A minibinder and its variants against a DUF2442 protein

The starting design was an 89-residue helical minibinder set against the strands and neighbouring loops of a DUF2442 domain-containing protein from Leptolyngbyaceae. Every structure and outcome described here was computed rather than measured.

Target sequence: MLRNKAINAHYDRERKALVVDFADGSAGIWPVRLLEMVRYDGNAWVPVEATEAQLEAVELGGEHIYWDELGQDFRISDLKAGIYGREPWMAKIQQQMAIAS

Starting binder: MKLTKENRKHIRKLISFLEKIKKENEGDDILDPEPVTEEERQFFVLRFLAYLLEGKGEQAVQVGLNAAKNMRPEEVEAFKKDVEELLNQ

Backbone model:
Amino acid sequence: MLRNKAINAHYDRERKALVVDFADGSAGIWPVRLLEMVRYDGNAWVPVEATEAQLEAVELGGEHIYWDELGQDFRISDLKAGIYGREPWMAKIQQQMAIAS
Amino acid sequence: MKLTKENRKHIRKLISFLEKIKKENEGDDILDPEPVTEEERQFFVLRFLAYLLEGKGEQAVQVGLNAAKNMRPEEVEAFKKDVEELLNQ
């Protein structure tokens, strides 16, 4: 079965990025600032501030990466497709990238 | 399995918030390119339960809410029903 499974995930302090290693030897690298880190307060999604120690506790399982202390969960197939959050967040990132080009 | 009154409170809290998220996601056109599978929903339920049974009910609710934030409305409904089934235990 040609399924390129994630085999490891860690946080890289120098790049401030999530790094996911895959079975075929490739890796995905996603700067954490691109990820929608929010929690629901009962009325709205509000930003979560994470320490680097909390980010280092990233876990891999079920084709997801997650930070349970922070309550955060990202599907790896979404990350590969450039989906880092809900539509308003994604629109903001796309706008910021267009400005920087 | 025997759920405490406090466990049941947090289960109902998650159910209530999932209904809000389902409505919120009805207005969103780009959430997730692939449907959430039944296996993924079961994984989320088990993680929710693990924290709940450890006495970490507020963290459990956040884990469940974050799992659902990018689901399509019909997937949130399916996840909500999975969580509701815990109350029948």

The binder's first helix lay against target Tyr40 and Trp45, and the following loop passed target Asp78, Ile83 and Glu87. Its second helix faced target His64, Tyr66 and Arg75, while its third made hydrogen bonds to the target's backbone.

The first trial put glutamate in place of Ile30, a loop residue grazing target Arg86 and Glu87, and asparagine in place of Lys69, a third-helix residue that rested on target Trp45 and held both the backbone and carboxylate of Glu36. The modelled interaction got weaker. Asn69 touched target Trp45 and Arg86 but lost Glu36, and Glu30 sat near acidic target Glu87. Either substitution could have been responsible.

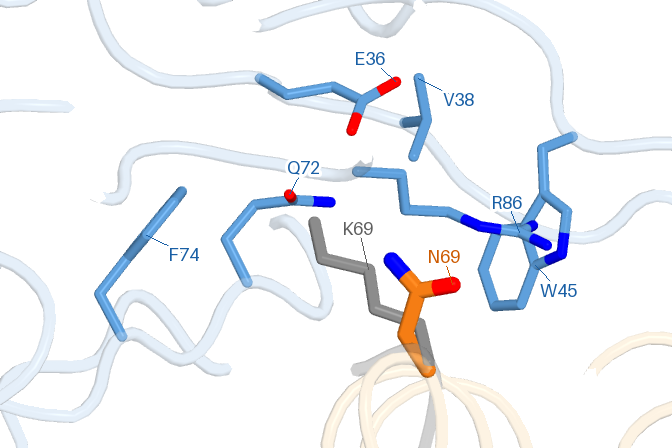
Asparagine (orange) in place of Lys69 (gray), with target residues including Glu36, Trp45 and Arg86 in blue. Here and below, any dashes link polar atoms that lie close in one sampled model; the text follows the consensus of the predictions, so the two can differ.

Next came alanine in place of Pro33, which lay against target Ile83, and arginine in place of Phe43, which covered target Gly61 and Tyr66 from the second helix. The pair was predicted to be harmless. Ala33 only brushed target Ile83 and Arg43 met target Gly62, suggesting that neither original contact was essential. As with all ties and losses, the parent sequence, the best so far, was retained.

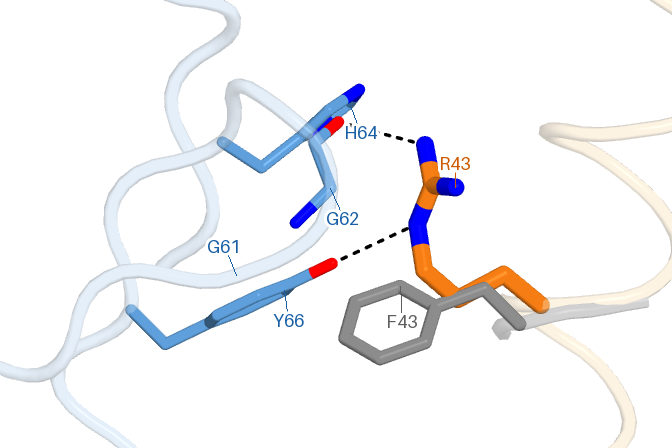
Arginine in place of Phe43, with target Gly61, Gly62 and Tyr66.

Leucine in place of Phe17 altered a first-helix contact with target Tyr40 and Gly42. It came out level in the prediction. Leucine still reached target Tyr40, so a smaller hydrophobic group apparently sufficed.

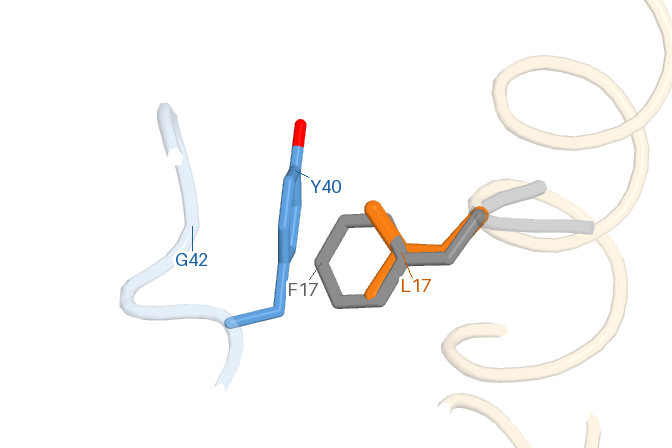
Leucine in place of Phe17, with target Tyr40 and Gly42.

The fourth trial put valine in place of Asp29, a loop residue close to target Glu87. The modelled interaction got stronger, and Val29 entered the parent sequence. Valine itself made little contact with that glutamate, so the likely benefit was relief of repulsion between two negative charges. Binder Ile21 and Glu24 also settled against target Tyr40.

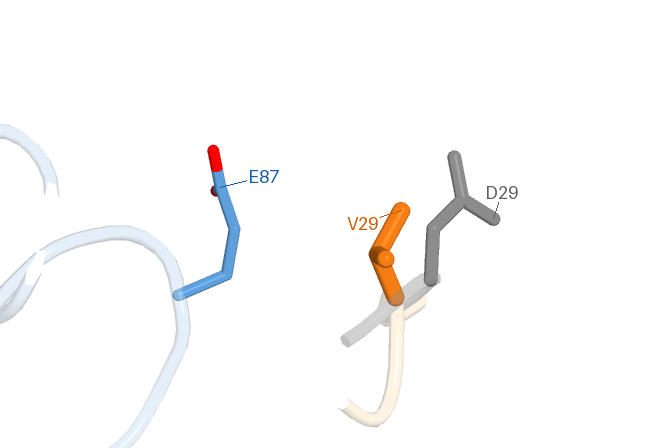
Valine in place of Asp29, with target Glu87.

Valine in place of Leu31 shortened a loop side chain lying on target Ile83, Glu87 and Met90. The prediction hardly moved. Valine kept the first two contacts, which suggests that reaching the methionine mattered little.

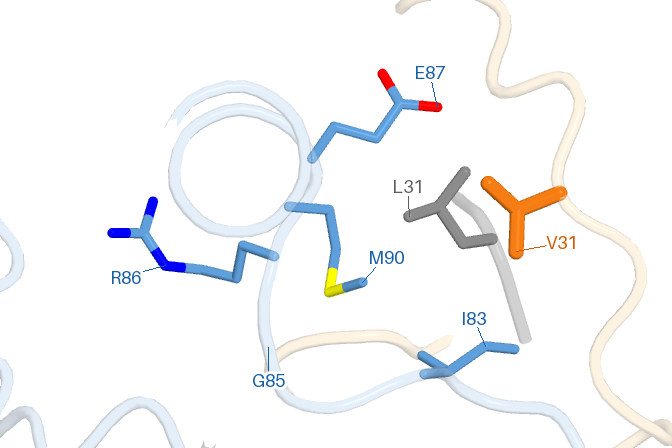
Valine in place of Leu31, with target Ile83, Glu87 and Met90.

Phenylalanine was then tried in place of Lys69, which now lay along target Val38, Trp45 and Arg86 and hydrogen-bonded to the Glu36 backbone. This was predicted to be harmful. The ring touched all these residues, and new polar contacts formed with target Arg86, but the bond to Glu36 was gone. Packing probably could not replace lysine's hydrogen-bond donor.

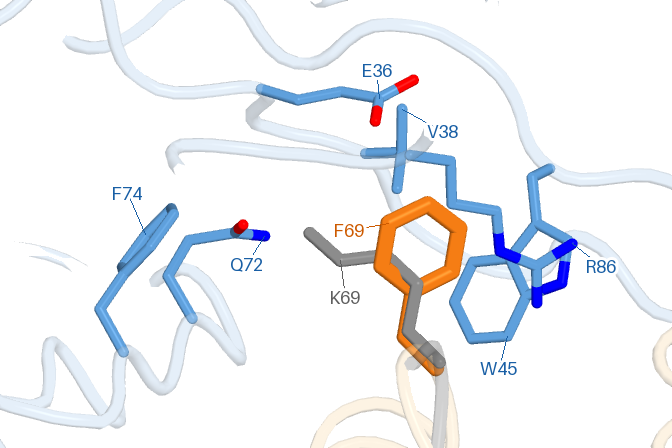
Phenylalanine in place of Lys69, with target Glu36, Trp45 and Arg86.

The seventh trial combined proline in place of Leu31, on the target's Ile83 patch, with tyrosine in place of Asn66, a third-helix residue bonded to the backbone of target Val38, Gly71 and Asp73. It came out behind in the prediction. Pro31 touched target Ile83 and Arg86, while Tyr66 exchanged those backbone bonds for one to target Glu36. Losing the amide's network was a plausible cause, though proline may also have constrained the loop.

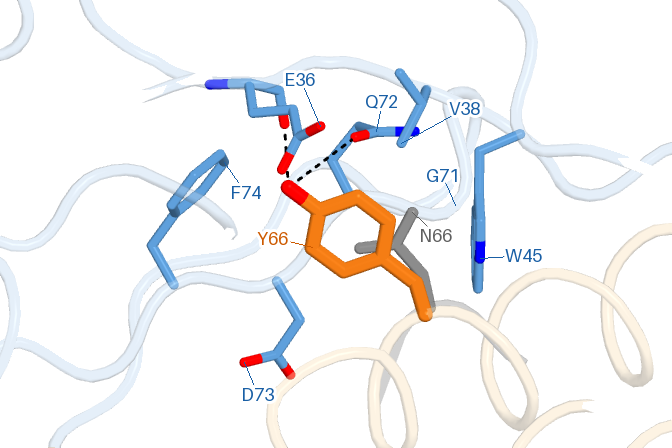
Tyrosine in place of Asn66, with target Val38, Gly71 and Asp73.

Valine in place of Phe17, beside target Tyr40 and Gly42, was paired with leucine in place of Arg47, which reached from the second helix across target Tyr66 to form salt bridges with Asp68 and Asp73. The modelled interaction weakened. Both new residues kept their tyrosine contacts, but the salt bridges disappeared. The cost may have come from lost charge pairing, thinner packing by Val17, or both.

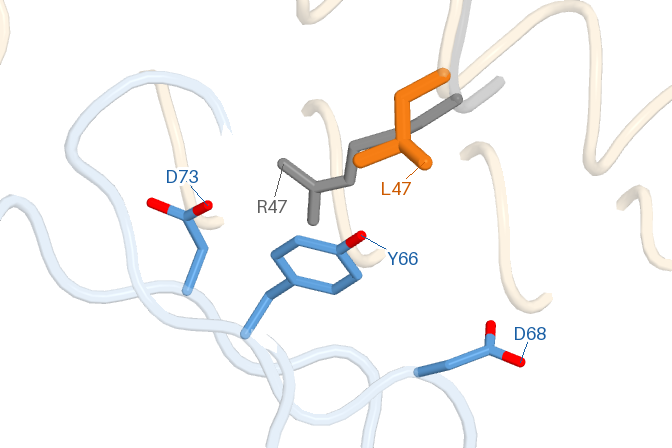
Leucine in place of Arg47, with target Tyr66, Asp68 and Asp73.

The ninth trial put tryptophan in place of Lys69, the partner of the target's Glu36 backbone and Trp45 ring. The variant fell behind in the prediction. The indole spread as far as target Gly85 without bonding to Glu36, and binder Gln62 lost its bond to target Tyr40. Broader contact seemed a poor exchange for well-placed hydrogen bonds.

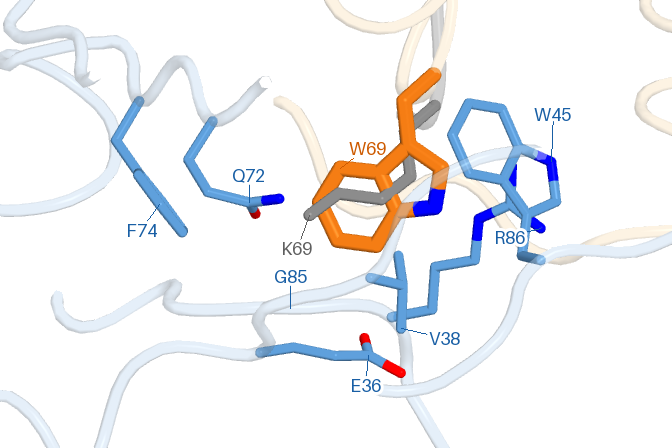
Tryptophan in place of Lys69, with target Glu36, Trp45 and Gly85.

Phenylalanine in place of Pro35 changed a loop residue that only skimmed target Arg75. It was predicted to be harmless. The new residue bonded to that arginine through its backbone, and its ring apparently found nothing on the target to cover.

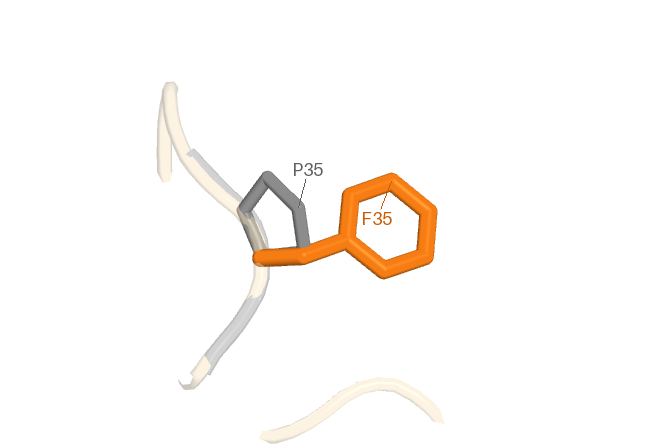
Phenylalanine in place of Pro35, with no target residue near enough to draw.

Tyrosine in place of Asn66 was next tested alone, where the amide held the backbone of target Val38, Gly71 and Asp73. The modelled interaction got weaker. The ring added packing, including against target Phe74, but those bonds vanished. Tyr66 also bonded to the target's Glu36 backbone, while binder Lys69 switched to a salt bridge with that glutamate. This rearrangement could explain the seventh trial without any harm from proline.

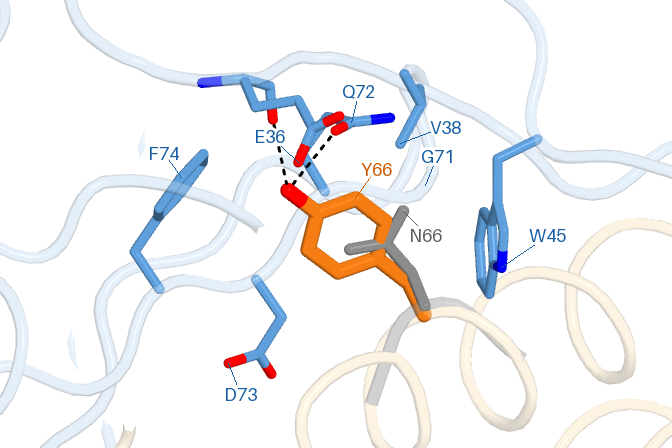
Tyrosine in place of Asn66, with target Glu36, Gly71 and Phe74.

Aspartate in place of Glu40 shortened a second-helix side chain with a hydrogen bond to target His64 and a salt bridge to Arg75. The predicted interaction was essentially unchanged. Aspartate kept both contacts, so the extra length seemed unnecessary.

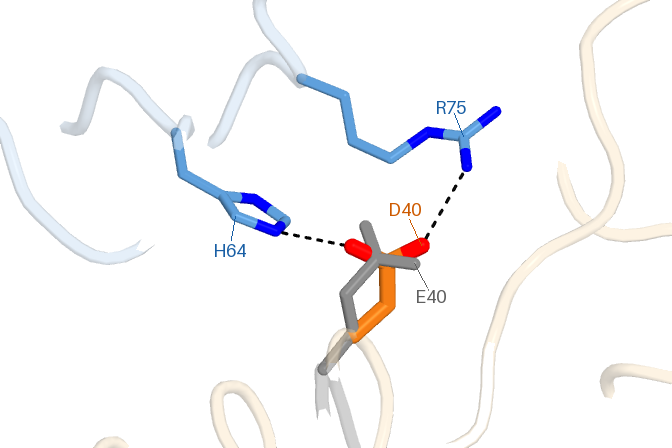
Aspartate in place of Glu40, with target His64 and Arg75.

Glycine in place of Glu40 removed the side chain facing target His64 and Arg75 altogether. This came out even in the prediction. Glycine made no lasting target contact, so the original polar pairings may have earned little more than the cost of shedding their water.

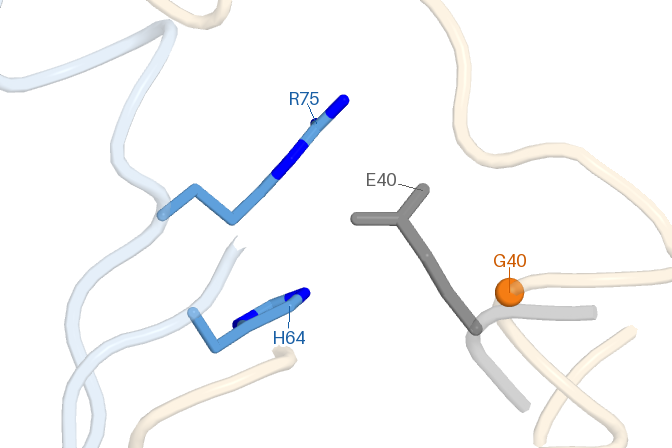
Glycine in place of Glu40, with target His64 and Arg75.

The fourteenth trial put tyrosine in place of Ile21, nestled against target Tyr40 and Trp45, and isoleucine in place of Lys69, bonded to the target's Glu36 backbone. The modelled interaction became much weaker. Tyr21 lost both aromatic partners, and Ile69 kept target Trp45 and Arg86 but lost the hydrogen bond. Disturbing two neighbours of the same tryptophan may have compounded the damage, though their shares could not be separated.

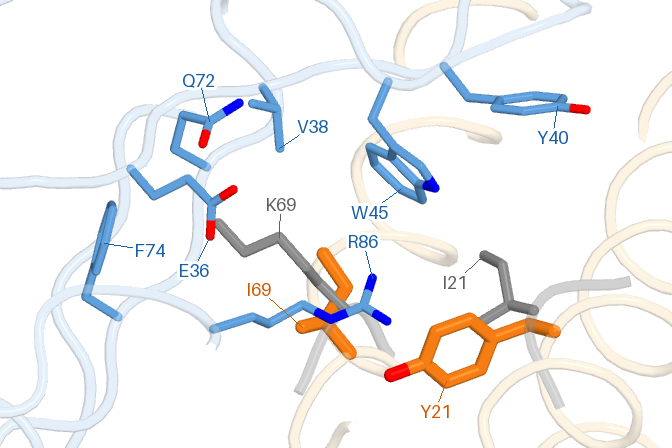
Isoleucine in place of Lys69 and tyrosine in place of Ile21, with target Glu36, Tyr40 and Trp45.

Glycine in place of Lys69 removed the side chain running past target Val38, Trp45 and Arg86 to Glu36. It came out far behind in the prediction. Only faint contacts with target Trp45 and Arg86 remained. Both packing and the hydrogen bond were lost, which probably explains the size of the drop, and glycine may also have loosened the helix.

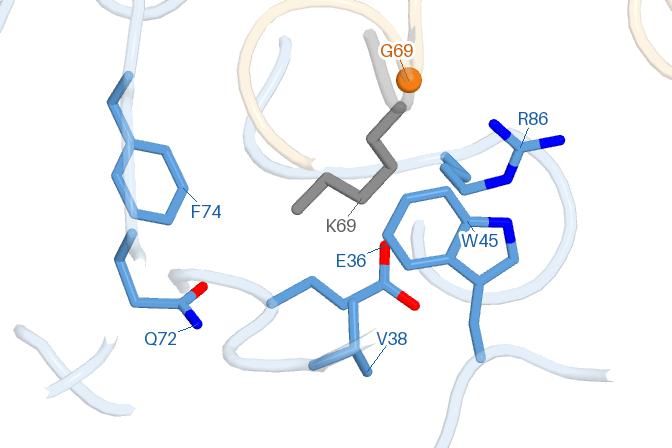
Glycine in place of Lys69, with target Glu36, Trp45 and Arg86.

Serine in place of Asp32 changed a loop residue lying against target Asp78. The substitution was predicted to be helpful and joined Val29 in the parent sequence. Serine hydrogen-bonded to that aspartate, and binder Pro33 settled onto target Asp78 and Ala81. Removing a negative charge from beside another was the likely gain.

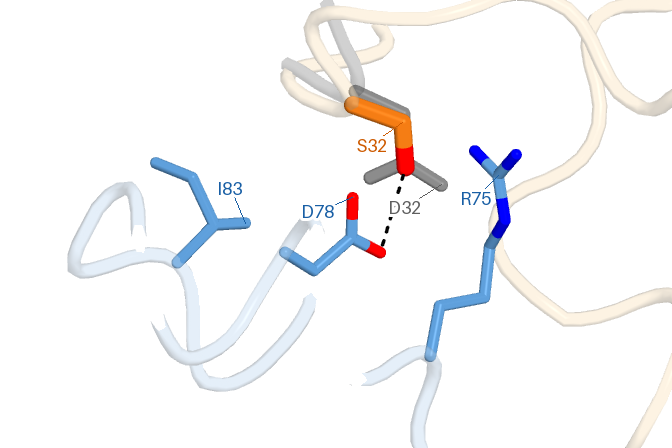
Serine in place of Asp32, with target Arg75, Asp78 and Ile83.

Histidine in place of Ser32, the partner of target Asp78, was then combined with tyrosine in place of Asn66, which held the target backbone at Val38, Gly71 and Asp73. The combination was predicted to be harmful. Histidine preserved the bond to the aspartate, whereas tyrosine again gave up the amide's backbone bonds. Given its effect alone, tyrosine was the likelier cause.

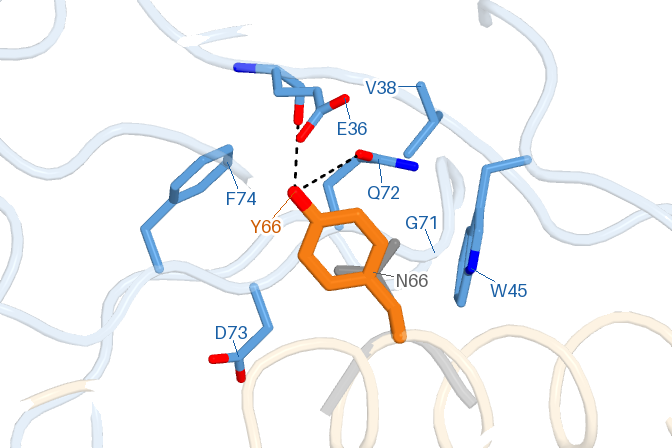
Tyrosine in place of Asn66, with target Val38, Gly71 and Asp73.

Glutamine in place of Ser32 lengthened the side chain bonded to target Asp78. The modelled interaction held steady. Glutamine lay against target Asp78 and Ile83 without that hydrogen bond, supporting the idea that avoiding negative charge mattered most here.

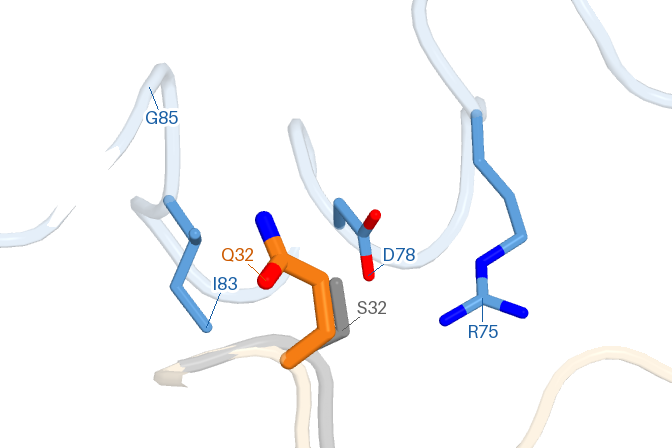
Glutamine in place of Ser32, with target Asp78 and Ile83.

The nineteenth trial put glutamine in place of Asp28, a loop residue with no consistent target contact, and asparagine in place of Phe43, which covered target Gly61, Gly62 and Tyr66. The pair came out ahead in the prediction, and both were kept. Gln28 merely grazed target Glu87 and Pro88, as Asn43 did target Gly62. Elsewhere, binder Glu24 gained a hydrogen bond to target Trp45, and binder Arg47 a salt bridge to target Glu59. These contacts or a less acidic loop may have helped, but neither substitution was tested alone.

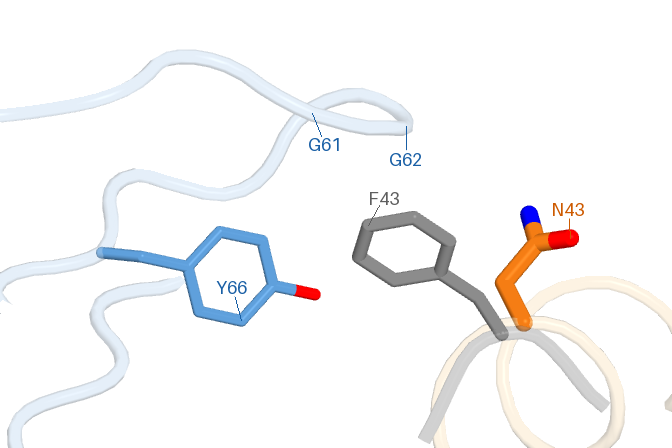
Asparagine in place of Phe43, with target Gly61, Gly62 and Tyr66.

The best design therefore carried Gln28, Val29, Ser32 and Asn43. It finished far ahead of the start in the prediction, with a confidently modelled interface.

Final binder: MKLTKENRKHIRKLISFLEKIKKENEGQVILSPEPVTEEERQNFVLRFLAYLLEGKGEQAVQVGLNAAKNMRPEEVEAFKKDVEELLNQ

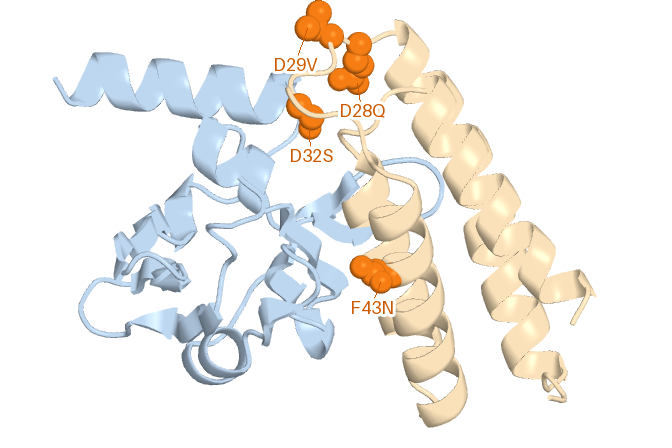
The final complex, with the target pale blue, the binder pale orange and the substituted side chains as orange spheres.

Against this target, the predictions favor precise backbone recognition by the binder's third helix. Position 66 did best with asparagine's compact amide, bonded to target Val38 and Gly71. Position 69 did best with lysine, whose long chain can lie on target Trp45 while its tip reaches the Glu36 backbone. Aromatic replacements were disfavored at both positions, and glycine especially so at 69. The predictions also support keeping hydrophobic Ile21 against target Tyr40 and Trp45, and positive Arg47 among the target's acids, although that evidence came from paired substitutions.

In the binder's loop, the predictions favor uncharged side chains, such as valine at 29 and serine or glutamine at 32, and possibly a neutral residue at 28. Binder positions 17 and 31 accepted somewhat smaller hydrophobic groups, and 33, 35, 40 and 43 tolerated quite different chemistry. The main things to avoid, on these models, are carboxylates beside target Asp78 and Glu87, and extra bulk gained at the expense of the third helix's hydrogen bonds.